Side-chain swaps in a nanobody directed at a bacterial UPF0033 domain

An exposed β-strand poses a mixed chemical problem for a binder. Its backbone offers hydrogen bonds that need a well-aligned partner, while the side chains around it mix hydrocarbon, amide and charged groups. The site studied here, on a bacterial UPF0033 domain-containing protein, comprised such a strand, the loops at either end and a neighbouring helix. All structures were computed, and so was every verdict on whether a swap strengthened, weakened or maintained binding; nothing was measured.

Target sequence: MKPHADAVLDLRGTILPIAMLQFTKVFGEMKPGSIMEVLVGDQETKINLFNVLKAYPYELLELTESETVYRVSLKKGTKMSRI

Starting nanobody (VHH), numbered sequentially along the chain: QVQLQESGGGLVQAGGSLRLSCAASGISIKGNSIAWYRQTPGKQRERIAIIKDRGSIEYVDSVKGRFTISRDDAKNTMYLQMNSLIPEDTAVYYCNLGVKLNRSMVTFWGRGTQVTVSS

The two are predicted to dock like this:
């Protein structure tokens, strides 16, 4: 059974720079423990999403791939204690 | 932080009524779509009522005439009035807020409230 998501962000309709801004806006405001599902349409956007994720505490709950969609389920972690 | 919180669920006898509430915080519901979904174990979540962002209202046939979706933008709250309840209405009910972005969208979900209709 698929985990409950508190937010579902569908980025398949936008270009890479805008997609990353929209992701950081939504995910950055989420409380620790909240779950977000992100839909992206290509491998480049997925790779960039994971590069942006390096700035956040998170747990990857699920990553699935079809020919047209990557589904990334993320749990927001607690704030990292390091600079 | 956007948060949706359902309330008003519980146990009710067939033929009874319940009113579900969903309070939103961290975002205004005004101008956005609002919806109610329900889910029984082993089935996919089903949208049963929606007020679209331009104001049109739709219901699935199984609840039409019995359920009424409404909103109070000043209280930032959406509602589902459920009348003439039957055991088949037993489910977890979720509120949903849909926000259009530039060429993309985000939807927000509540954690759900259980409604149990006994015969």
């Amino acid at each position: 059974m698929k985990p409950h998501a508190d937010a579902v962000l569908d980025l398949r309709g936008t270009i890479l720079p805008i997609a990353m801004l929209q992701f950081t806006k939504v995910f950055g405001e989420m409380k620790p423990g909240s779950i977000m599902e992100v839909l992206v349409g290509d491998q480049e956007t997925k790779i960039n999403l994971f590069n942006v994720l390096k700035a956040y505490p998170y747990e990857l709950l699920e990553l699935t791939e079809s020919e047209t969609v990557y589904r990334v389920s993320l749990k927001k972690g607690t704030k990292m204690s390091r600079i | 932080q956007v948060q949706l919180q359902e309330s008003g669920g519980g146990l009710v006898q067939a033929g009874g009524s319940l009113r579900l509430s969903c309070a939103a915080s961290g975002i205004s519901i005004k101008g956005n779509s609002i919806a109610w979904y329900r889910q029984t174990p082993g089935k996919q979540r089903e949208r049963i009522a929606i007020i679209k962002d331009r104001g049109s209202i739709e219901y699935v046939d199984s609840v039409k005439g019995r359920f009424t979706i409404s909103r109070d933008d000043a209280k930032n709250t959406m509602y589902l009035q459920m009348n003439s309840l039957i055991p088949e209405d037993t489910a977890v009910y979720y509120c949903n807020l849909g926000v259009k972005l530039n060429r993309s969208m985000v939807t927000f979900w509540g954690r759900g409230t259980q409604v149990t209709v006994s015969s």

In the starting model, the binder's CDR3 ran alongside the target strand. Binder M105, T107 and framework W109 paired backbone to backbone with target D10, V8 and D6, respectively, and framework R111 formed a salt bridge with target D6. Each round altered the best design so far, called the incumbent, and was judged against it.

Round 1 swapped V to Y at position 106, and predicted affinity was far lower. Binder V106, in CDR3, had packed against L9 of the target strand, whereas the variant could not be placed on the target with confidence. A large ring with a polar hydroxyl may have been too much for the space beside that leucine.

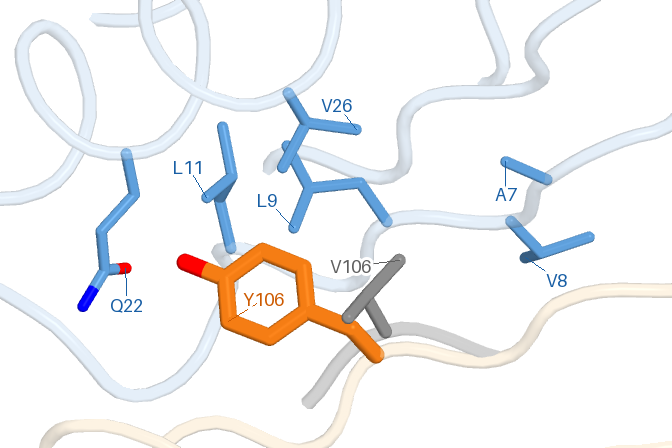
V to Y at position 106, overlaid on the earlier pose near target L9 and V26, with the old side chain gray, the new one orange and target residues blue. Only one of the repeated predictions is pictured each time, with dashes for its possible hydrogen bonds; the text follows the consensus of the predictions, so the two can differ.

Round 2 changed S to Y at position 104, which was expected to hurt binding severely. The CDR3 serine had rested against target loop residues L11 and T14 and hydrogen-bonded to Q22 of the target helix. Tyrosine yielded no reliable pose, suggesting little room between loop and helix.

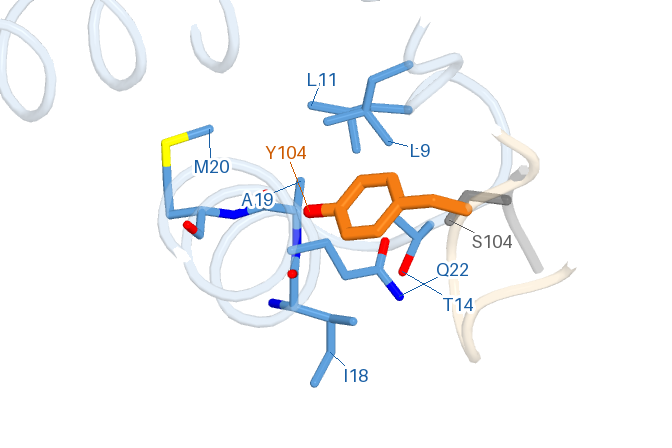
S to Y at position 104, overlaid on the earlier pose near target L11, T14 and Q22.

In round 3, F to V at position 108 underperformed in silico by a wide margin. Binder F108, at the end of CDR3, had lain against target A7, and without it the binding mode became uncertain. Alanine projects only a methyl group, so the shorter valine may have been unable to cover it.

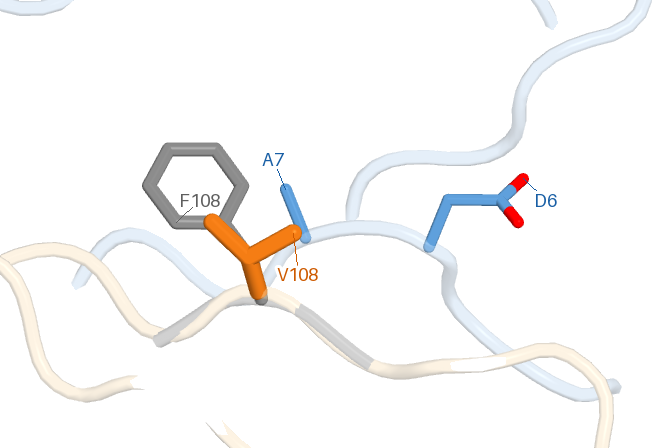
F to V at position 108, overlaid on the earlier pose beside target D6 and A7.

Round 4 combined R to L at position 103 with T to L at position 107, and predicted affinity was much lower. In the incumbent, binder R103 had leaned on target T14, while T107 paired through its backbone with target V8. No dependable complex emerged, and this round could not separate the effects of the two CDR3 swaps.

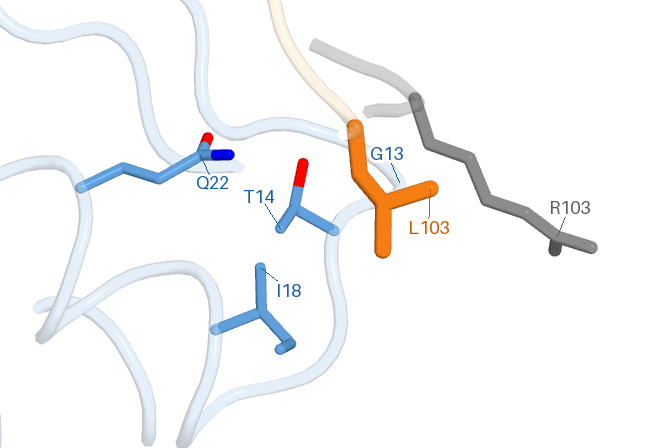
R to L at position 103, shown with target G13, T14, I18 and Q22.

Round 5 paired M to L at position 105 with T to I at position 107. Together they were expected to hurt binding greatly. Both original binder residues had made backbone hydrogen bonds, to target D10 and V8 respectively, and the variant had no convincing pose. Leucine and isoleucine retain the backbone groups involved, so those contacts did not explain the loss.

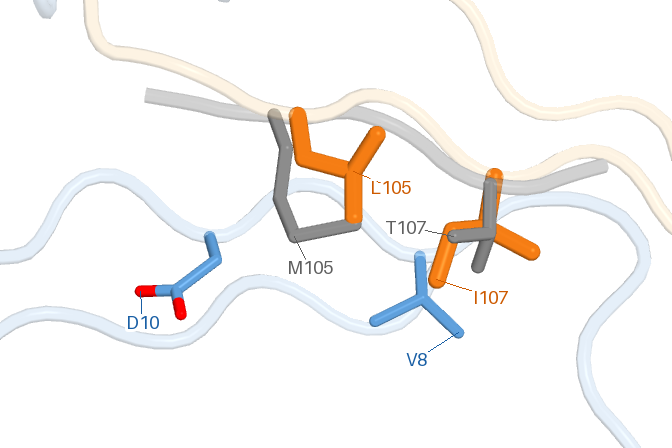
M to L at position 105 and T to I at position 107, opposite target D10 and V8.

Round 6 introduced L to F at position 101 and V to I at position 106, and the pair underperformed in silico. Binder F101, in CDR3, lay against target Q22 as the leucine had. Binder I106 kept the contact with target L9 and also reached A7 and V26. Touching more of the target therefore did not ensure a better prediction, and the contacts did not reveal which swap was responsible.

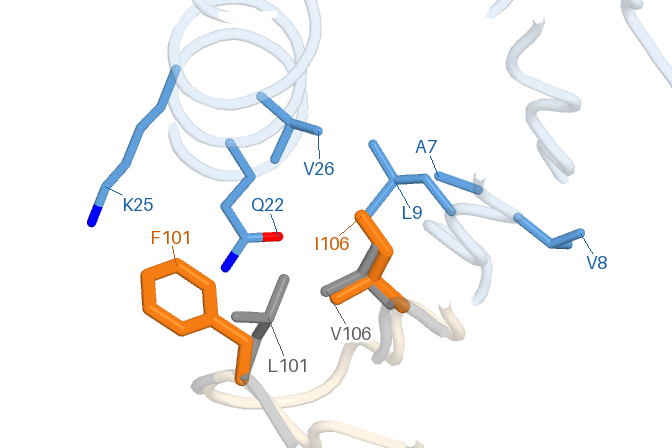
L to F at position 101 and V to I at position 106, among target A7, L9, Q22 and V26.

In round 7, L to F at position 101 was joined by T to H at position 107, and predicted affinity was far lower. Neither the binder's packing on target Q22 nor its pairing with target V8 could be confirmed, because the placement was unreliable. F101 had allowed a pose in round 6, which cast some suspicion on the histidine or the combination.

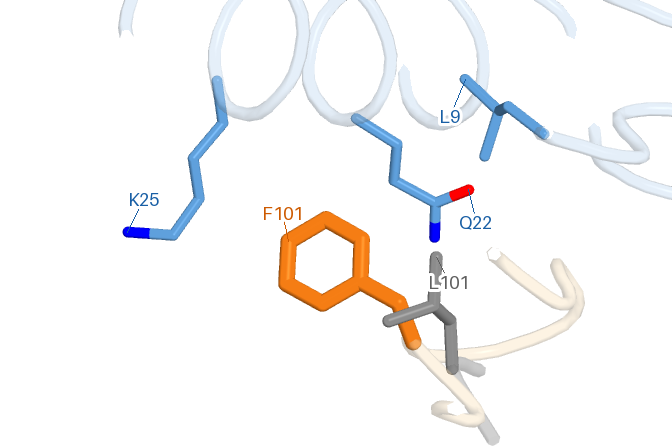
L to F at position 101, shown with target L9, Q22 and K25.

Round 8 swapped N to D at position 102 and left predicted affinity essentially unchanged. The CDR3 asparagine had only grazed target T14 and Q22, while the aspartate hydrogen-bonded to Q22 through its backbone. That bond did not use the new charge, consistent with a peripheral side chain. The starting design remained the incumbent.

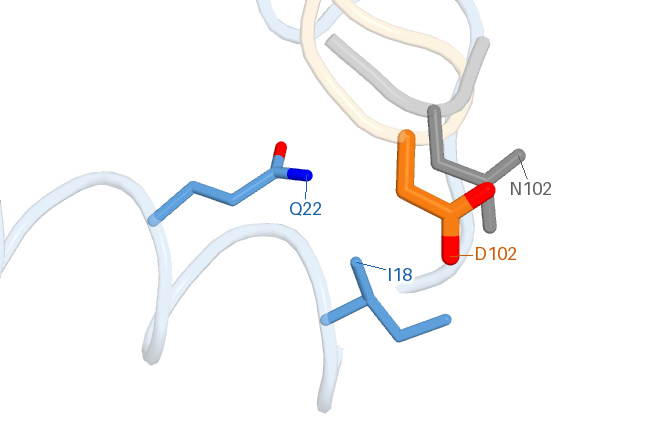
N to D at position 102, beside target I18 and Q22.

Round 9 tried S to N at position 104, which underperformed heavily in silico. Asparagine could in principle have replaced the serine's hydrogen bond to target Q22, yet no trustworthy pose was found. As with tyrosine, the likelier difficulty was fitting a larger side chain against target L11 and T14.

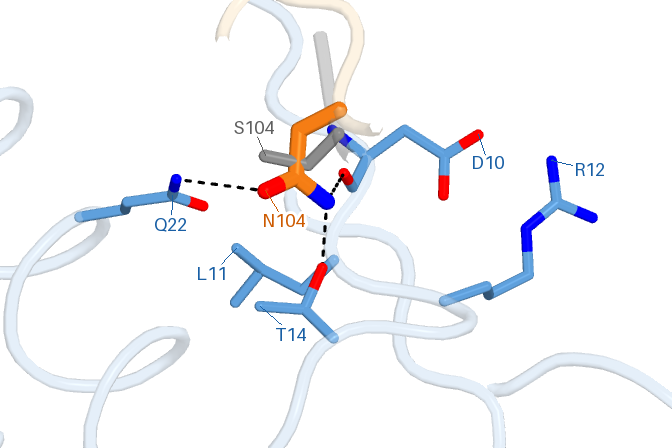
S to N at position 104, near target L11, T14 and Q22.

Round 10 combined L to M at position 101 with V to L at position 106, and predicted affinity was higher. Binder M101 still lay against target Q22, and L106 now bridged target L9 on the strand and V26 on the helix. Elsewhere, binder W109 and G110 lost their contacts with target H4. Leucine plausibly suited the nonpolar patch, although isoleucine had also reached V26 and neither swap was tested alone. The variant became the incumbent, carrying both swaps forward.

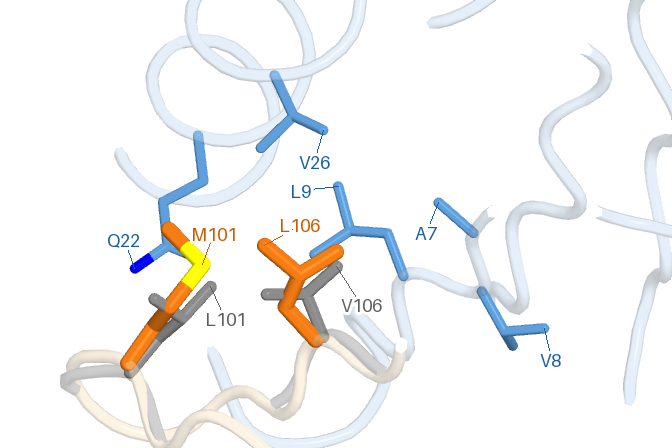
L to M at position 101 and V to L at position 106, facing target L9, Q22 and V26.

In round 11, S to P at position 104 outperformed the incumbent in silico. The serine had touched target L11 and hydrogen-bonded to Q22; proline gave up that bond but nestled against target L9, L11, T14 and Q22. Binder R103 gained contact with target G13, while binder M101 and N102 lost their hold on Q22. The compact ring probably filled the hollow without overcrowding it, and may also have stiffened the CDR3 turn. P104 was retained in the new incumbent.

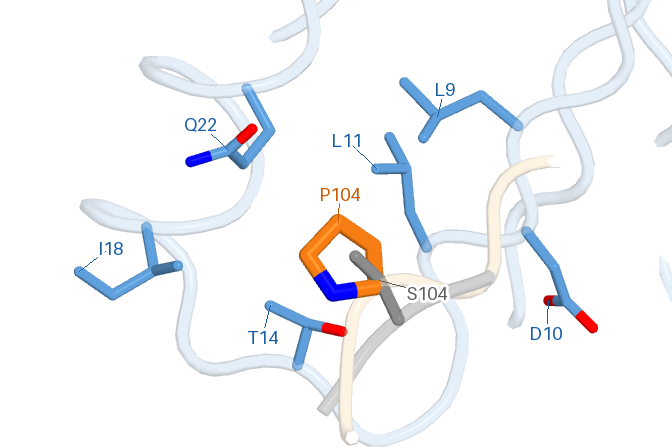
S to P at position 104, surrounded by target L9, L11, T14 and Q22.

Round 12 replaced P with L at position 104, and predicted affinity was far lower. Proline's snug fit against target L9, L11, T14 and Q22 gave way to an uncertain placement. Nonpolar character was apparently insufficient, since leucine projects farther and lacks the ring's restraint on the backbone.

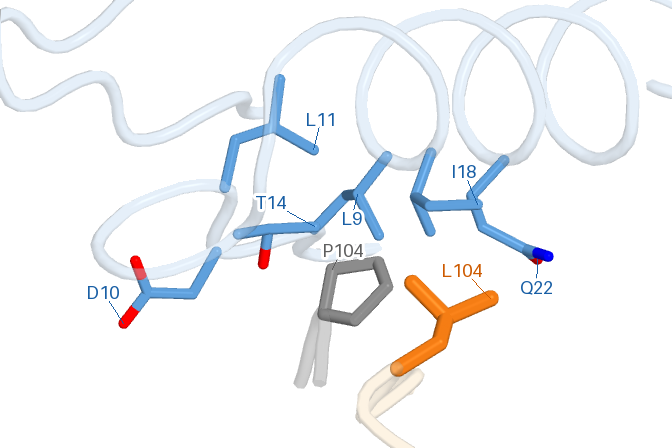
P to L at position 104, overlaid on the earlier pose near target L9, L11, T14 and Q22.

Round 13 made R to L at position 103 as a single swap, and it was expected to hurt binding substantially. The binder's arginine had lain along target G13 and T14, and leucine produced no credible pose. This exposed loop may favor a long side chain with a polar tip. The same swap could have accounted for the loss in round 4, though the incumbent then was different.

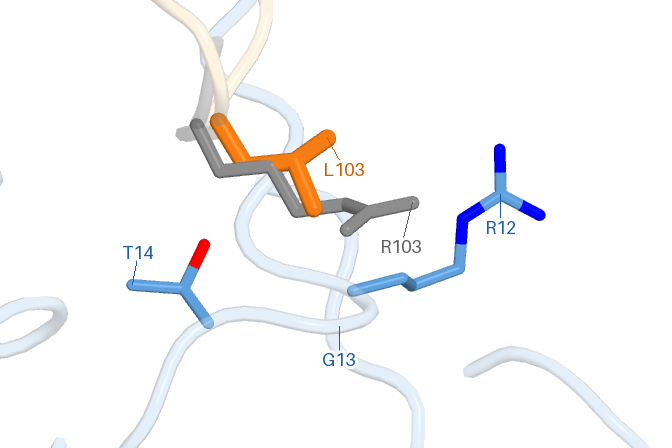
R to L at position 103, beside target R12, G13 and T14.

With R to T at position 103 in round 14, predicted affinity was again much lower. Binder T103 still touched target T14 but no longer contacted G13. Since both a short polar residue and a nonpolar one had fared poorly, arginine's reach, its guanidinium group or both appeared to matter.

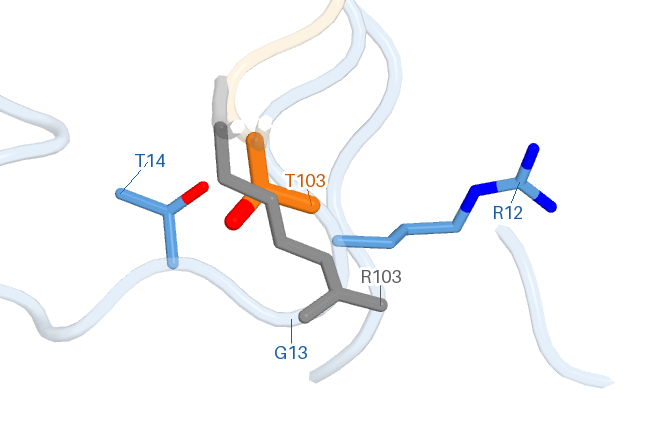
R to T at position 103, beside target R12, G13 and T14.

Round 15 swapped P to R at position 104, and the variant fell far short of the incumbent in silico. No well-defined complex replaced the one in which proline packed between target L9, L11, T14 and Q22. A long, charged side chain presumably could not be housed there, in keeping with the other large residues tried.

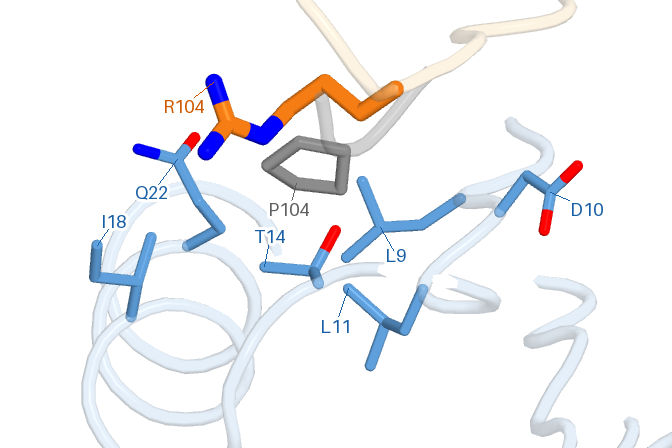
P to R at position 104, near target L9, L11, T14 and Q22.

Round 16 changed M to Q at position 101, which was expected to help binding. The binder's methionine had lacked a stable target contact since proline arrived at 104, whereas glutamine hydrogen-bonded to target Q22. An amide of similar length can both donate and accept hydrogen bonds, and it likely restored a polar partner that Q22 had lost in round 11. This variant became the incumbent.

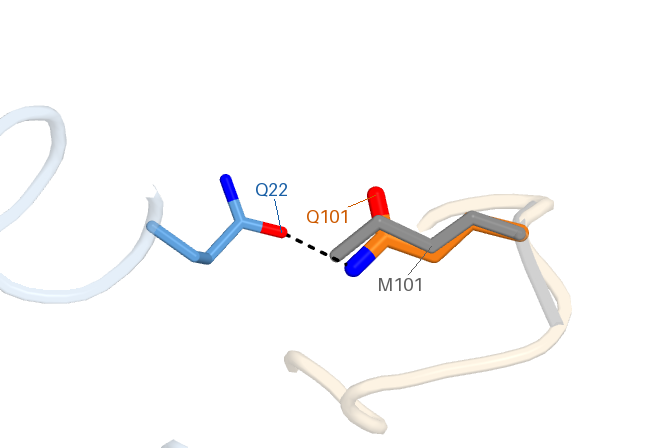
M to Q at position 101, next to target Q22.

Round 17 tested T to Y at position 107, and predicted affinity was about the same. Binder Y107 preserved the backbone pairing with target V8, and binder M105 gained packing against target D10. The position thus accepted a large ring, so bulk alone was unlikely to explain the earlier paired losses involving 107. The incumbent kept its threonine.

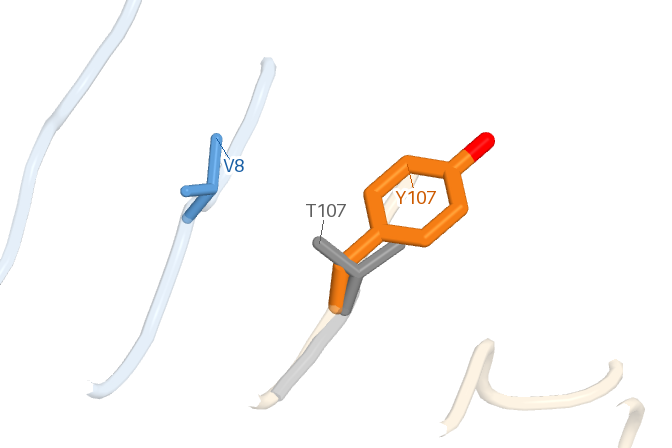
T to Y at position 107, opposite target V8.

The best design overall was the one from round 16. Relative to the start, it carried L to Q at position 101, S to P at position 104 and V to L at position 106. Its predicted affinity was far higher, and its interface was modelled with confidence.

Best design: QVQLQESGGGLVQAGGSLRLSCAASGISIKGNSIAWYRQTPGKQRERIAIIKDRGSIEYVDSVKGRFTISRDDAKNTMYLQMNSLIPEDTAVYYCNLGVKQNRPMLTFWGRGTQVTVSS

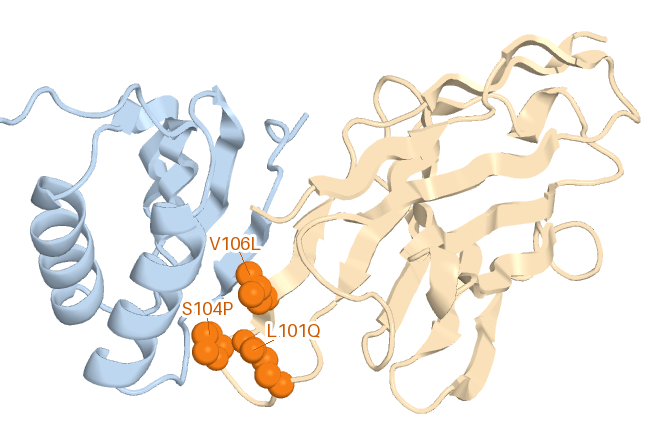
The whole final complex, with the target pale blue, the binder pale orange and the side chains that differ from the start as orange spheres.

For this target, the predictions favored a binder strand paired through positions 105, 107 and 109 with the backbone of target D10, V8 and D6. Threonine and tyrosine served about equally at 107. The side chains in between were nonpolar: phenylalanine at 108 covered target A7, and leucine at 106 spanned target L9 and V26, although its benefit was never isolated. At the loop tip, the predictions favored compact proline at 104, glutamine at 101 to bond with target Q22, and arginine at 103, which in the final model packed on target G13 and hydrogen-bonded to the backbone of R12. Framework contacts, which were not varied, completed the interface, with binder R111 engaging target H4 and D6, and binder Q1 meeting target M30, K31 and S34.

The predictions disfavored side chains bulkier than proline at 104, tyrosine at 106, shrinking 108 to valine, and replacing the arginine at 103 with leucine or threonine. Leucine, isoleucine and histidine at 107, leucine at 105, phenylalanine at 101 and isoleucine at 106 appeared only in unfavorable pairs, so the evidence against each was weaker.